The target was a GNAT family N-acetyltransferase from *Methylobacterium*, possibly a single domain of it, with the sequence MSGPAPRITRNRSDAEEIAQHLAACSASFVPPLETRVGIADYSEKLARRAERFEAWEADRLVGLVAIYCPENGGDAFVSNVSTVPDRARRGIAQSLLAEALAHARQRARTMSLQVNRRAPALALYRRLGFEAVSEDGDTLTLRLPFVERSEVAPRPSASSERPNPS
The binder was a nanobody (VHH) of 119 residues, and its starting sequence was QVQLVESGGGLVQAGGSLRLSCGASGTTYGINSMGWYRQASGKQRELVASIRDDDRTNYADSVKGRFTISRDNAKNTVYLQMNSLKPEDTAVYYCKARLLNFAGVYDYWGQGTQVTVSS

Both chains are numbered sequentially as shown, not by an antibody scheme. Nothing described here was made or tested in a laboratory: the structures were modelled, and every effect on binding is a prediction.

The site on the target combined two kinds of surface. One was a charged helical stretch containing E44, K45, R48 and R49. The other was a mixed patch where the aromatic residues F29, Y42, F77 and Y125 lay among polar strand residues such as S79, Q114 and T139. In the starting model, binder CDR1 and CDR2 faced mainly the charged stretch, with Y29 reaching Y68 and P70 of the target. CDR3, from L99 to Y108, covered the mixed patch. This design was the first template; each mutant below was compared with the template of its moment.

My guess, from the computed ranking, is that R52K/G104H weakens binding. In the template, R52 in CDR2 formed salt bridges with the target's D41 and E44, while G104 in CDR3 made only slight contact with the target's R36 and V37. The mutant could not be placed reliably, so its new contacts are unknown. Lysine keeps the positive charge of arginine, so the bulk added at position 104 may have mattered more, although the pair was not separated. The template was retained.

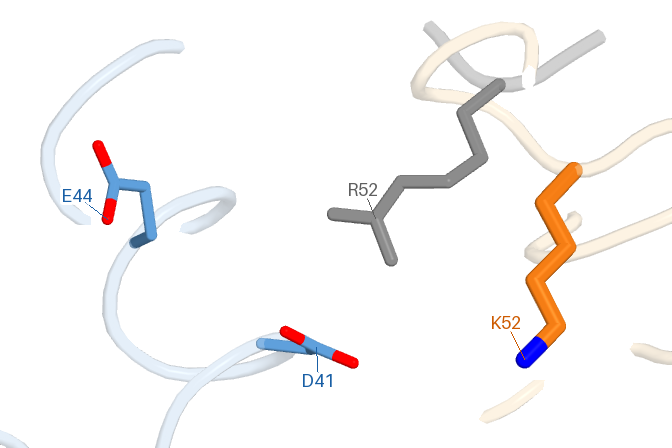
Close-up of R52K with target residues D41 and E44; the old side chain is gray, the new one orange and the target's residues blue. These views use one predicted model apiece and draw its polar contacts as dashes; a bond that most other predictions lack is treated as absent in the text.

Now, when it comes to N32I/L100E, predicted binding to the target got far worse. N32 in CDR1 had packed against the target's K45, and L100 in CDR3 against its V37 and Y42. No trustworthy arrangement was obtained for either new side chain. The known contacts do not show which substitution did the harm, and the template stood.

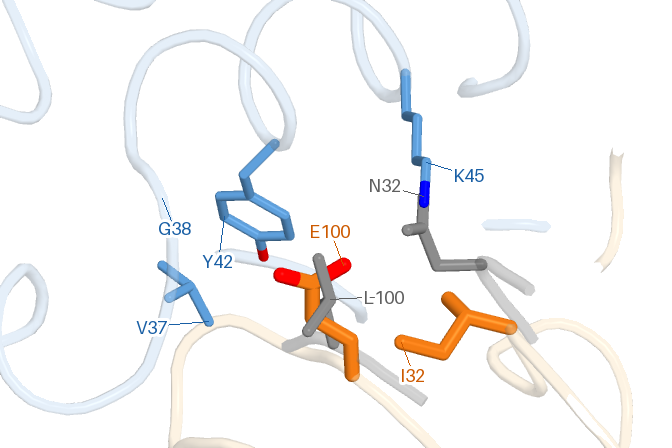
Close-up of N32I and L100E with target residues V37, G38, Y42 and K45.

In our computational screen, F102Y was predicted to weaken binding. F102 sat at the centre of CDR3, packed against the target's F29, S79, N80, V81 and Y125, and its backbone hydrogen-bonded to Y42 and S79. The position of Y102 could not be modelled with confidence. Tyrosine is larger than phenylalanine, and the extra size may have fitted poorly among so many neighbours. The substitution was not carried forward.

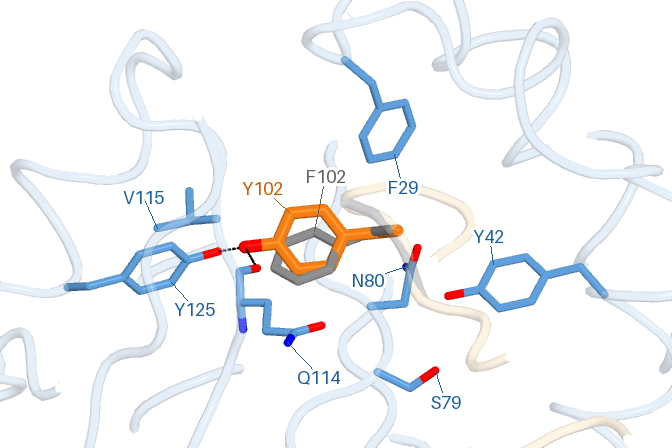
Close-up of F102Y with target residues F29, Y42, S79, N80, Q114, V115 and Y125.

Engineered into the same template, F102Y/Y106G was predicted to loosen binding to the target. Y106, further along CDR3, had packed against the target's Q114 and T139, contacts that glycine has no side chain to make. The model again left the new contacts unresolved. Since F102Y alone had also ranked worse, this mutant did not reveal what Y106G contributed. The template was unchanged.

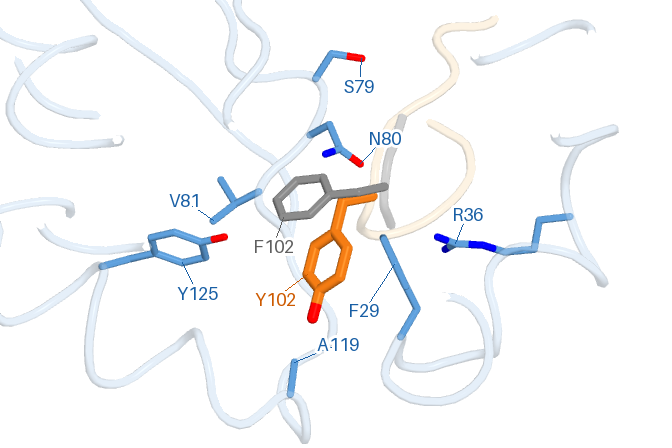
Close-up of F102Y, from the F102Y/Y106G mutant, with target residues F29, R36, S79, N80, V81, A119 and Y125.

My guess, again a computed one, is that Y106R weakens binding. The substitution replaced the aromatic ring beside the target's Q114 and T139 with a long, positively charged side chain, whose final position was uncertain. Neither of those target residues carries a negative charge to pair with arginine, which may explain the loss. Y106 remained in the template.

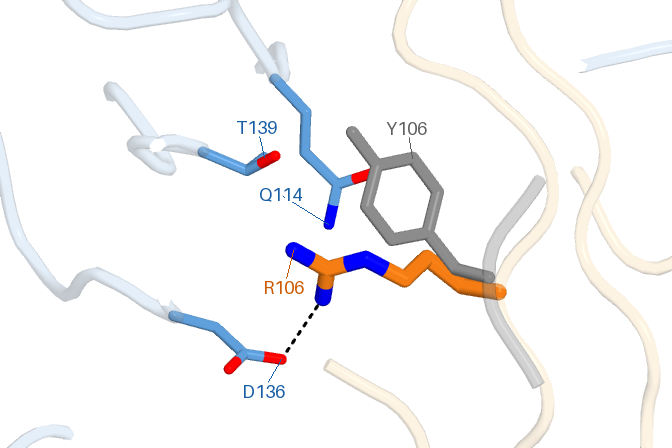
Close-up of Y106R with target residues Q114, D136 and T139.

Now, when it comes to Y29S/F102Q, predicted binding to the target got better. S29 kept the contact with the target's Y68 but lost the one with P70. Q102 still packed against F29, S79 and N80 and kept its backbone hydrogen bonds to Y42 and S79. Its side chain added hydrogen bonds to the backbone of V81 and Q114 and to Y125, all on the target. This added polar bonding may have helped, but the two substitutions were not tested apart. Both entered the new template.

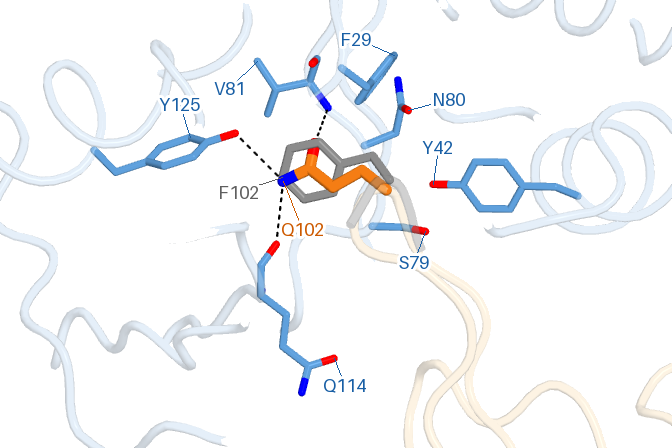
Close-up of F102Q with target residues F29, Y42, S79, N80, V81, Q114 and Y125.

In our computational screen, G104P was predicted to weaken binding greatly. P104 packed against the target's R36 and T139, where G104 had made only light contact with R36 and V37, yet the whole binder shifted. L100 gained a contact with the target's K45, while D53 lost its packing there and R56 lost its salt bridge with E44. The bulkier residue may have displaced the loop. The template was retained.

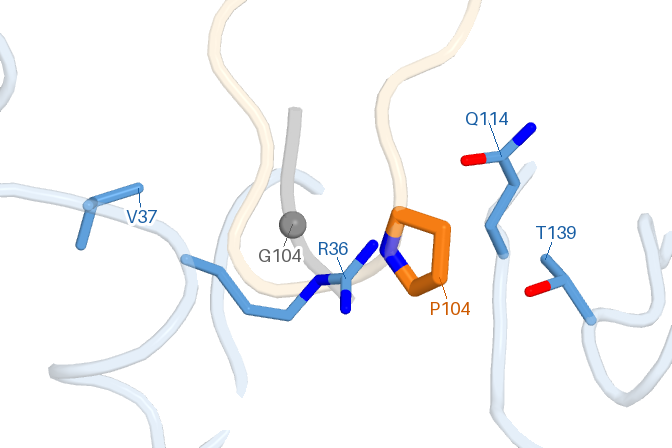
Close-up of G104P with target residues R36, V37, Q114 and T139.

Engineered into the template, G104L was predicted to loosen binding to the target by a large margin. Leucine placed an apolar side chain where glycine had sat lightly against the target's R36 and V37, and the model could not settle where it went. Its size is again the likeliest objection. G104 stayed.

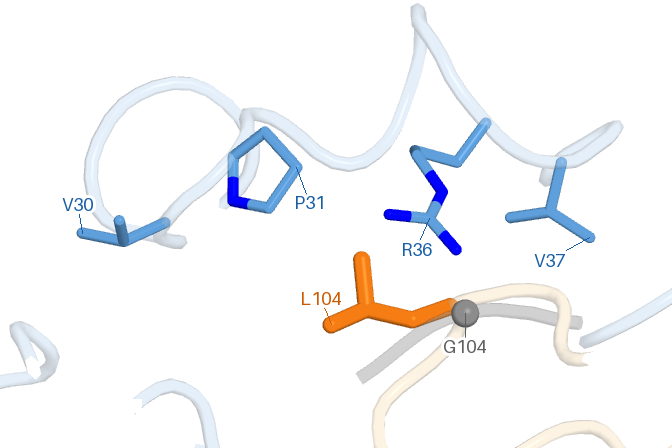
Close-up of G104L with target residues V30, P31, R36 and V37.

My guess, on the computed evidence, is that S29T leaves binding unchanged. T29 in CDR1 packed against the target's Y68 just as S29 had, and the two side chains are alike in size and polarity. Elsewhere, R52 and R56 lost their salt bridges with the target's D41 and E44, and R71 moved away from the like-charged R49. The substitution was not adopted.

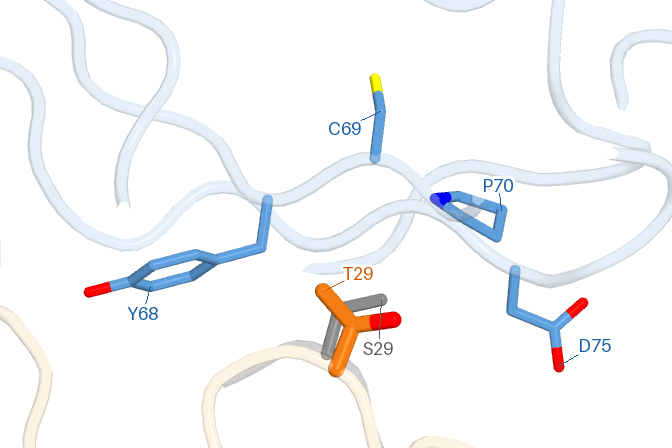
Close-up of S29T with target residues Y68, C69, P70 and D75.

Now, when it comes to G26R/G104W, predicted binding to the target got far worse. G26 in CDR1 had no steady contact with the target, whereas G104 lay close to its R36 and V37. Neither new side chain could be placed with confidence. The large tryptophan may have been the greater burden, but the pair left this open. Neither substitution was kept.

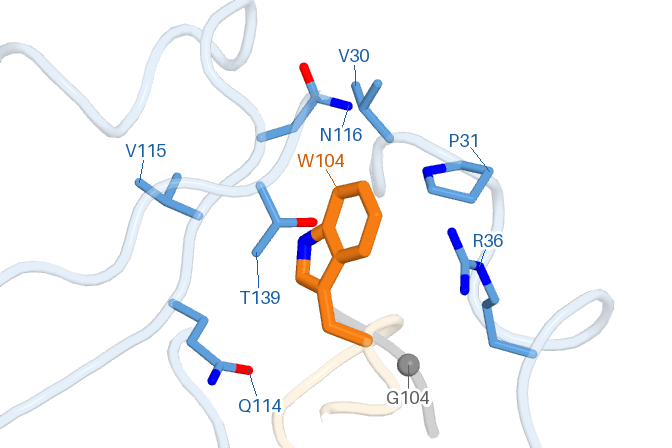
Close-up of G104W with target residues V30, P31, R36, Q114, V115, N116 and T139.

In our computational screen, S29Y/Y108T was predicted to leave binding about unchanged. Y29 packed against the target's Y68, P70 and D75, while T108 gave up the slight contact that Y108 had made with Q114. The backbone of V105 also gained a hydrogen bond with the backbone of the target's R36. Gains and losses may have offset each other. The template kept S29 and Y108.

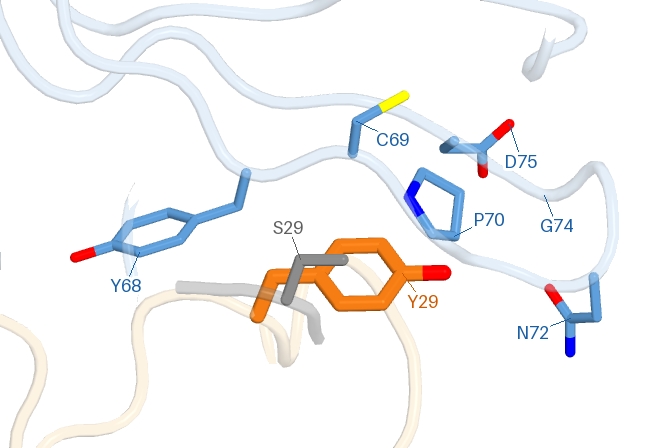
Close-up of S29Y with target residues Y68, C69, P70, N72, G74 and D75.

Engineered into the template, S29Y/Y106S was predicted to preserve binding to the target at about the same level. Y29 regained P70 alongside Y68. S106 hydrogen-bonded to the target's Q114 but lost the packing against Q114 and T139, and the hydrogen bond to T139, that Y106 had provided. R56 also lost its salt bridge with E44. The wider contact at position 29 may have compensated for the smaller side chain at 106. The template did not change.

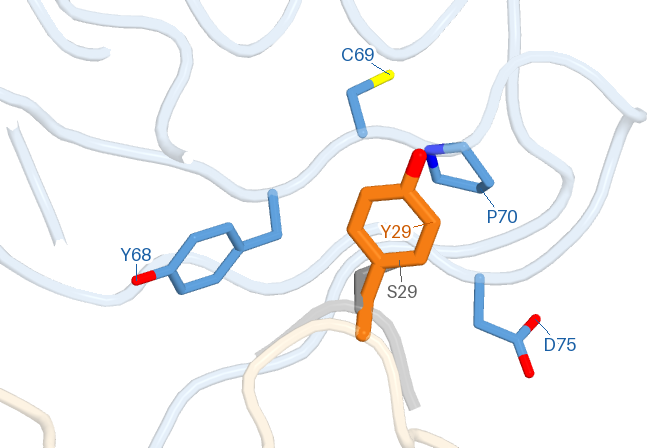
Close-up of S29Y, from the S29Y/Y106S mutant, with target residues Y68, C69, P70 and D75.

My guess, following the prediction, is that Y106L leaves binding about unchanged. L106 made only slight contact with the target's Q114 and none with T139. R52 and R56 lost their salt bridges with D41 and E44, while the backbone of V105 gained a hydrogen bond with that of R36. That new bond may have offset part of the loss. Y106 was retained.

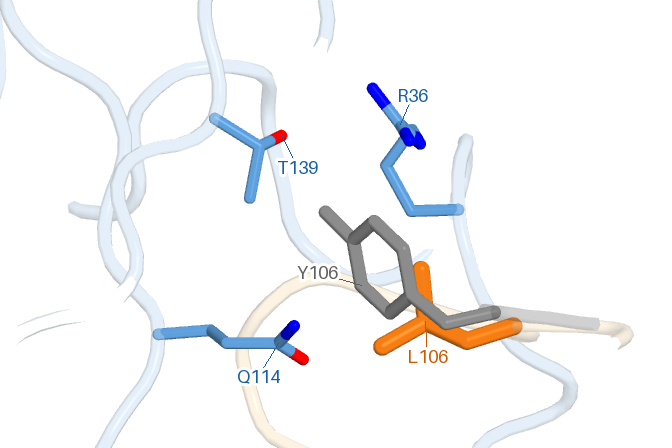
Close-up of Y106L with target residues R36, Q114 and T139.

Now, when it comes to L100S/Y106F, predicted binding to the target got better. S100 lay lightly against the target's V37, Y42, K45 and S79, where L100 had packed against Y42. F106 kept the packing against Q114 and T139 without the hydrogen bond to T139. Other contacts disappeared: the I31 backbone hydrogen bond to K45, the R52 salt bridge with D41 and the D53 packing against K45. The contacts therefore did not explain the gain, nor could it be assigned to one substitution. Both passed into the template.

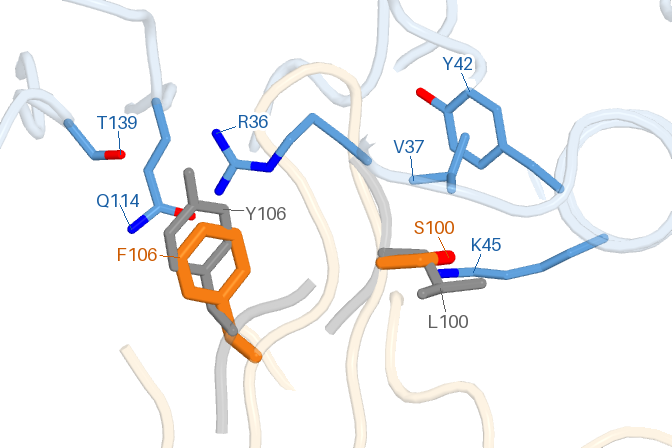
Close-up of L100S and Y106F with target residues R36, V37, Y42, K45, Q114 and T139.

In our computational screen, S100D/Q102F was predicted to leave binding about unchanged. D100 packed against the target's Y42 and formed a salt bridge with K45. F102 recovered packing against V81 but lost the side-chain hydrogen bonds of Q102 to V81, Q114 and Y125. The new pairing of opposite charges may have balanced that loss. S100 and Q102 stayed in the template.

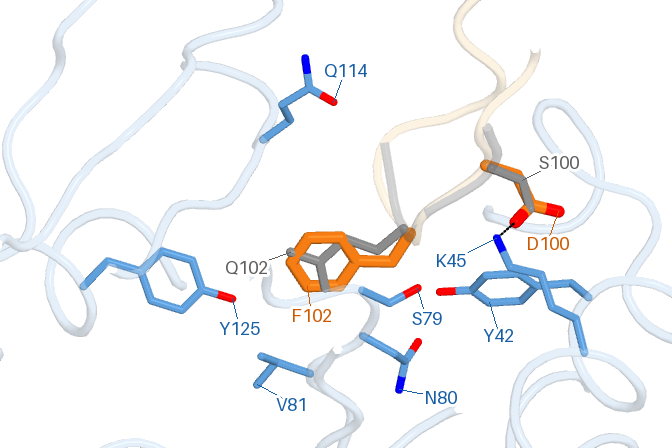
Close-up of S100D and Q102F with target residues Y42, K45, S79, N80, V81, Q114 and Y125.

Engineered into the template, N101G/Q102R was predicted to loosen binding to the target severely. N101 had packed against the target's F77 and S79 and hydrogen-bonded to Q114; Q102 had held the network just described. The modelled positions of G101 and R102 were unreliable. Glycine has no side chain to replace the contacts of N101, and this may have contributed, though the effects were not separated. The template was unchanged.

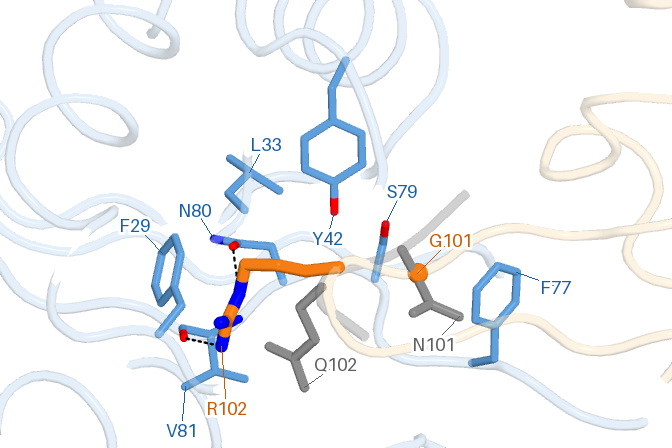
Close-up of N101G and Q102R with target residues F29, L33, Y42, F77, S79, N80 and V81.

My guess, as computed, is that N101S strengthens binding. S101 gave up the packing against the target's S79 but kept both the contact with F77 and the hydrogen bond to Q114. A smaller polar side chain may simply have suited this position better. S101 entered the template.

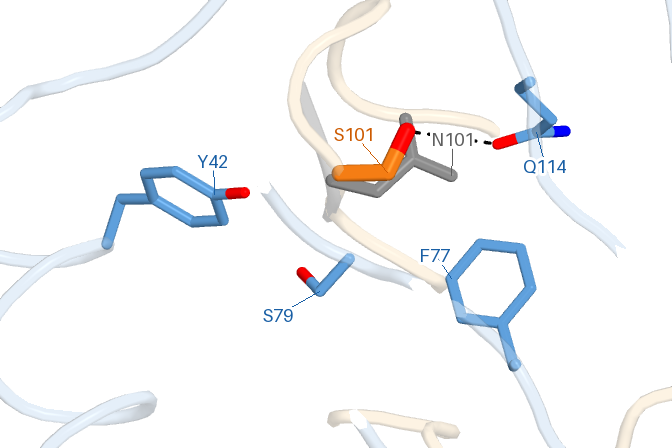
Close-up of N101S with target residues Y42, F77, S79 and Q114.

Now, when it comes to S101D, predicted binding to the target got far worse. The substitution put a negative charge where S101 had packed against F77 and hydrogen-bonded to Q114, and the modelled position of D101 was not dependable. The charge was probably costly beside an aromatic, uncharged neighbour. S101 was retained.

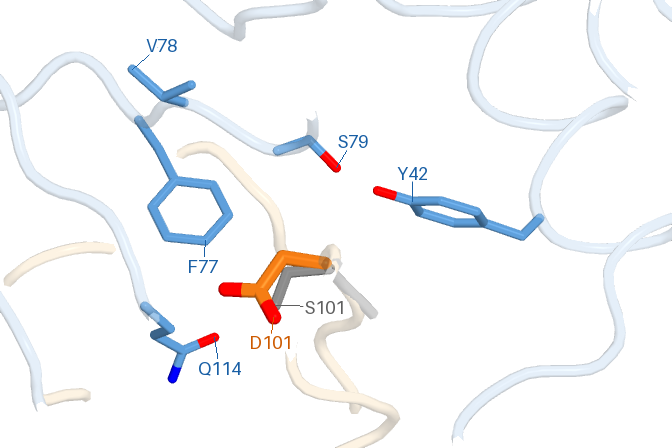
Close-up of S101D, laid onto the earlier design's pose, with target residues Y42, F77, V78, S79 and Q114.

The best design overall was therefore the N101S mutant, which also carried Y29S, L100S, F102Q and Y106F. It was predicted to bind far better than the starting design, with moderate confidence in its modelled interface. Its sequence was QVQLVESGGGLVQAGGSLRLSCGASGTTSGINSMGWYRQASGKQRELVASIRDDDRTNYADSVKGRFTISRDNAKNTVYLQMNSLKPEDTAVYYCKARLSSQAGVFDYWGQGTQVTVSS

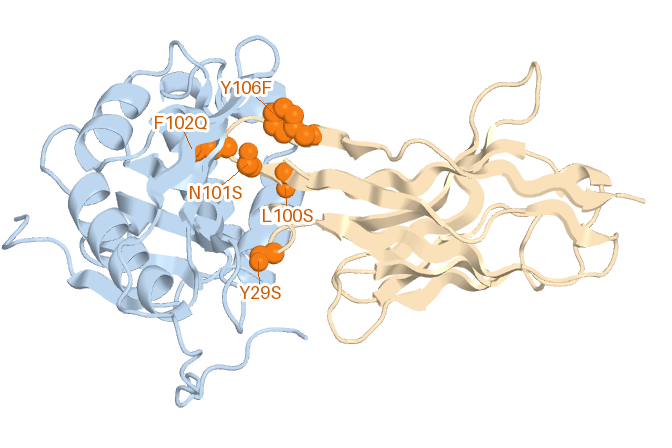
The whole final complex, with the target pale blue, the binder pale orange and the side chains that differ from the start shown as orange spheres.

Taken together, the predictions favored a binder that held this target mainly through CDR3. Position 101 called for a small, uncharged polar side chain that could reach F77 and Q114 of the target; serine was preferred to asparagine, and aspartate was to be avoided. At 102, glutamine suited the polar surroundings of S79, V81, Q114 and Y125, although its benefit was never isolated; tyrosine was unfavorable, while phenylalanine remained tolerable alongside D100. Position 104 was best left as glycine, since proline and leucine each failed alone and histidine and tryptophan failed in pairs. At 106, an aromatic ring packed well against Q114 and T139, and phenylalanine belonged to the best design; leucine was tolerated, but arginine was not. Serine at 100 was acceptable, with its own contribution unresolved. Position 29 was permissive, accepting serine or threonine, and tyrosine in combinations. Towards the charged helix, the final model placed N32 against K45 and the acidic D53 against R48 and R49, which suggests polar or acidic side chains there, though single substitutions never tested this.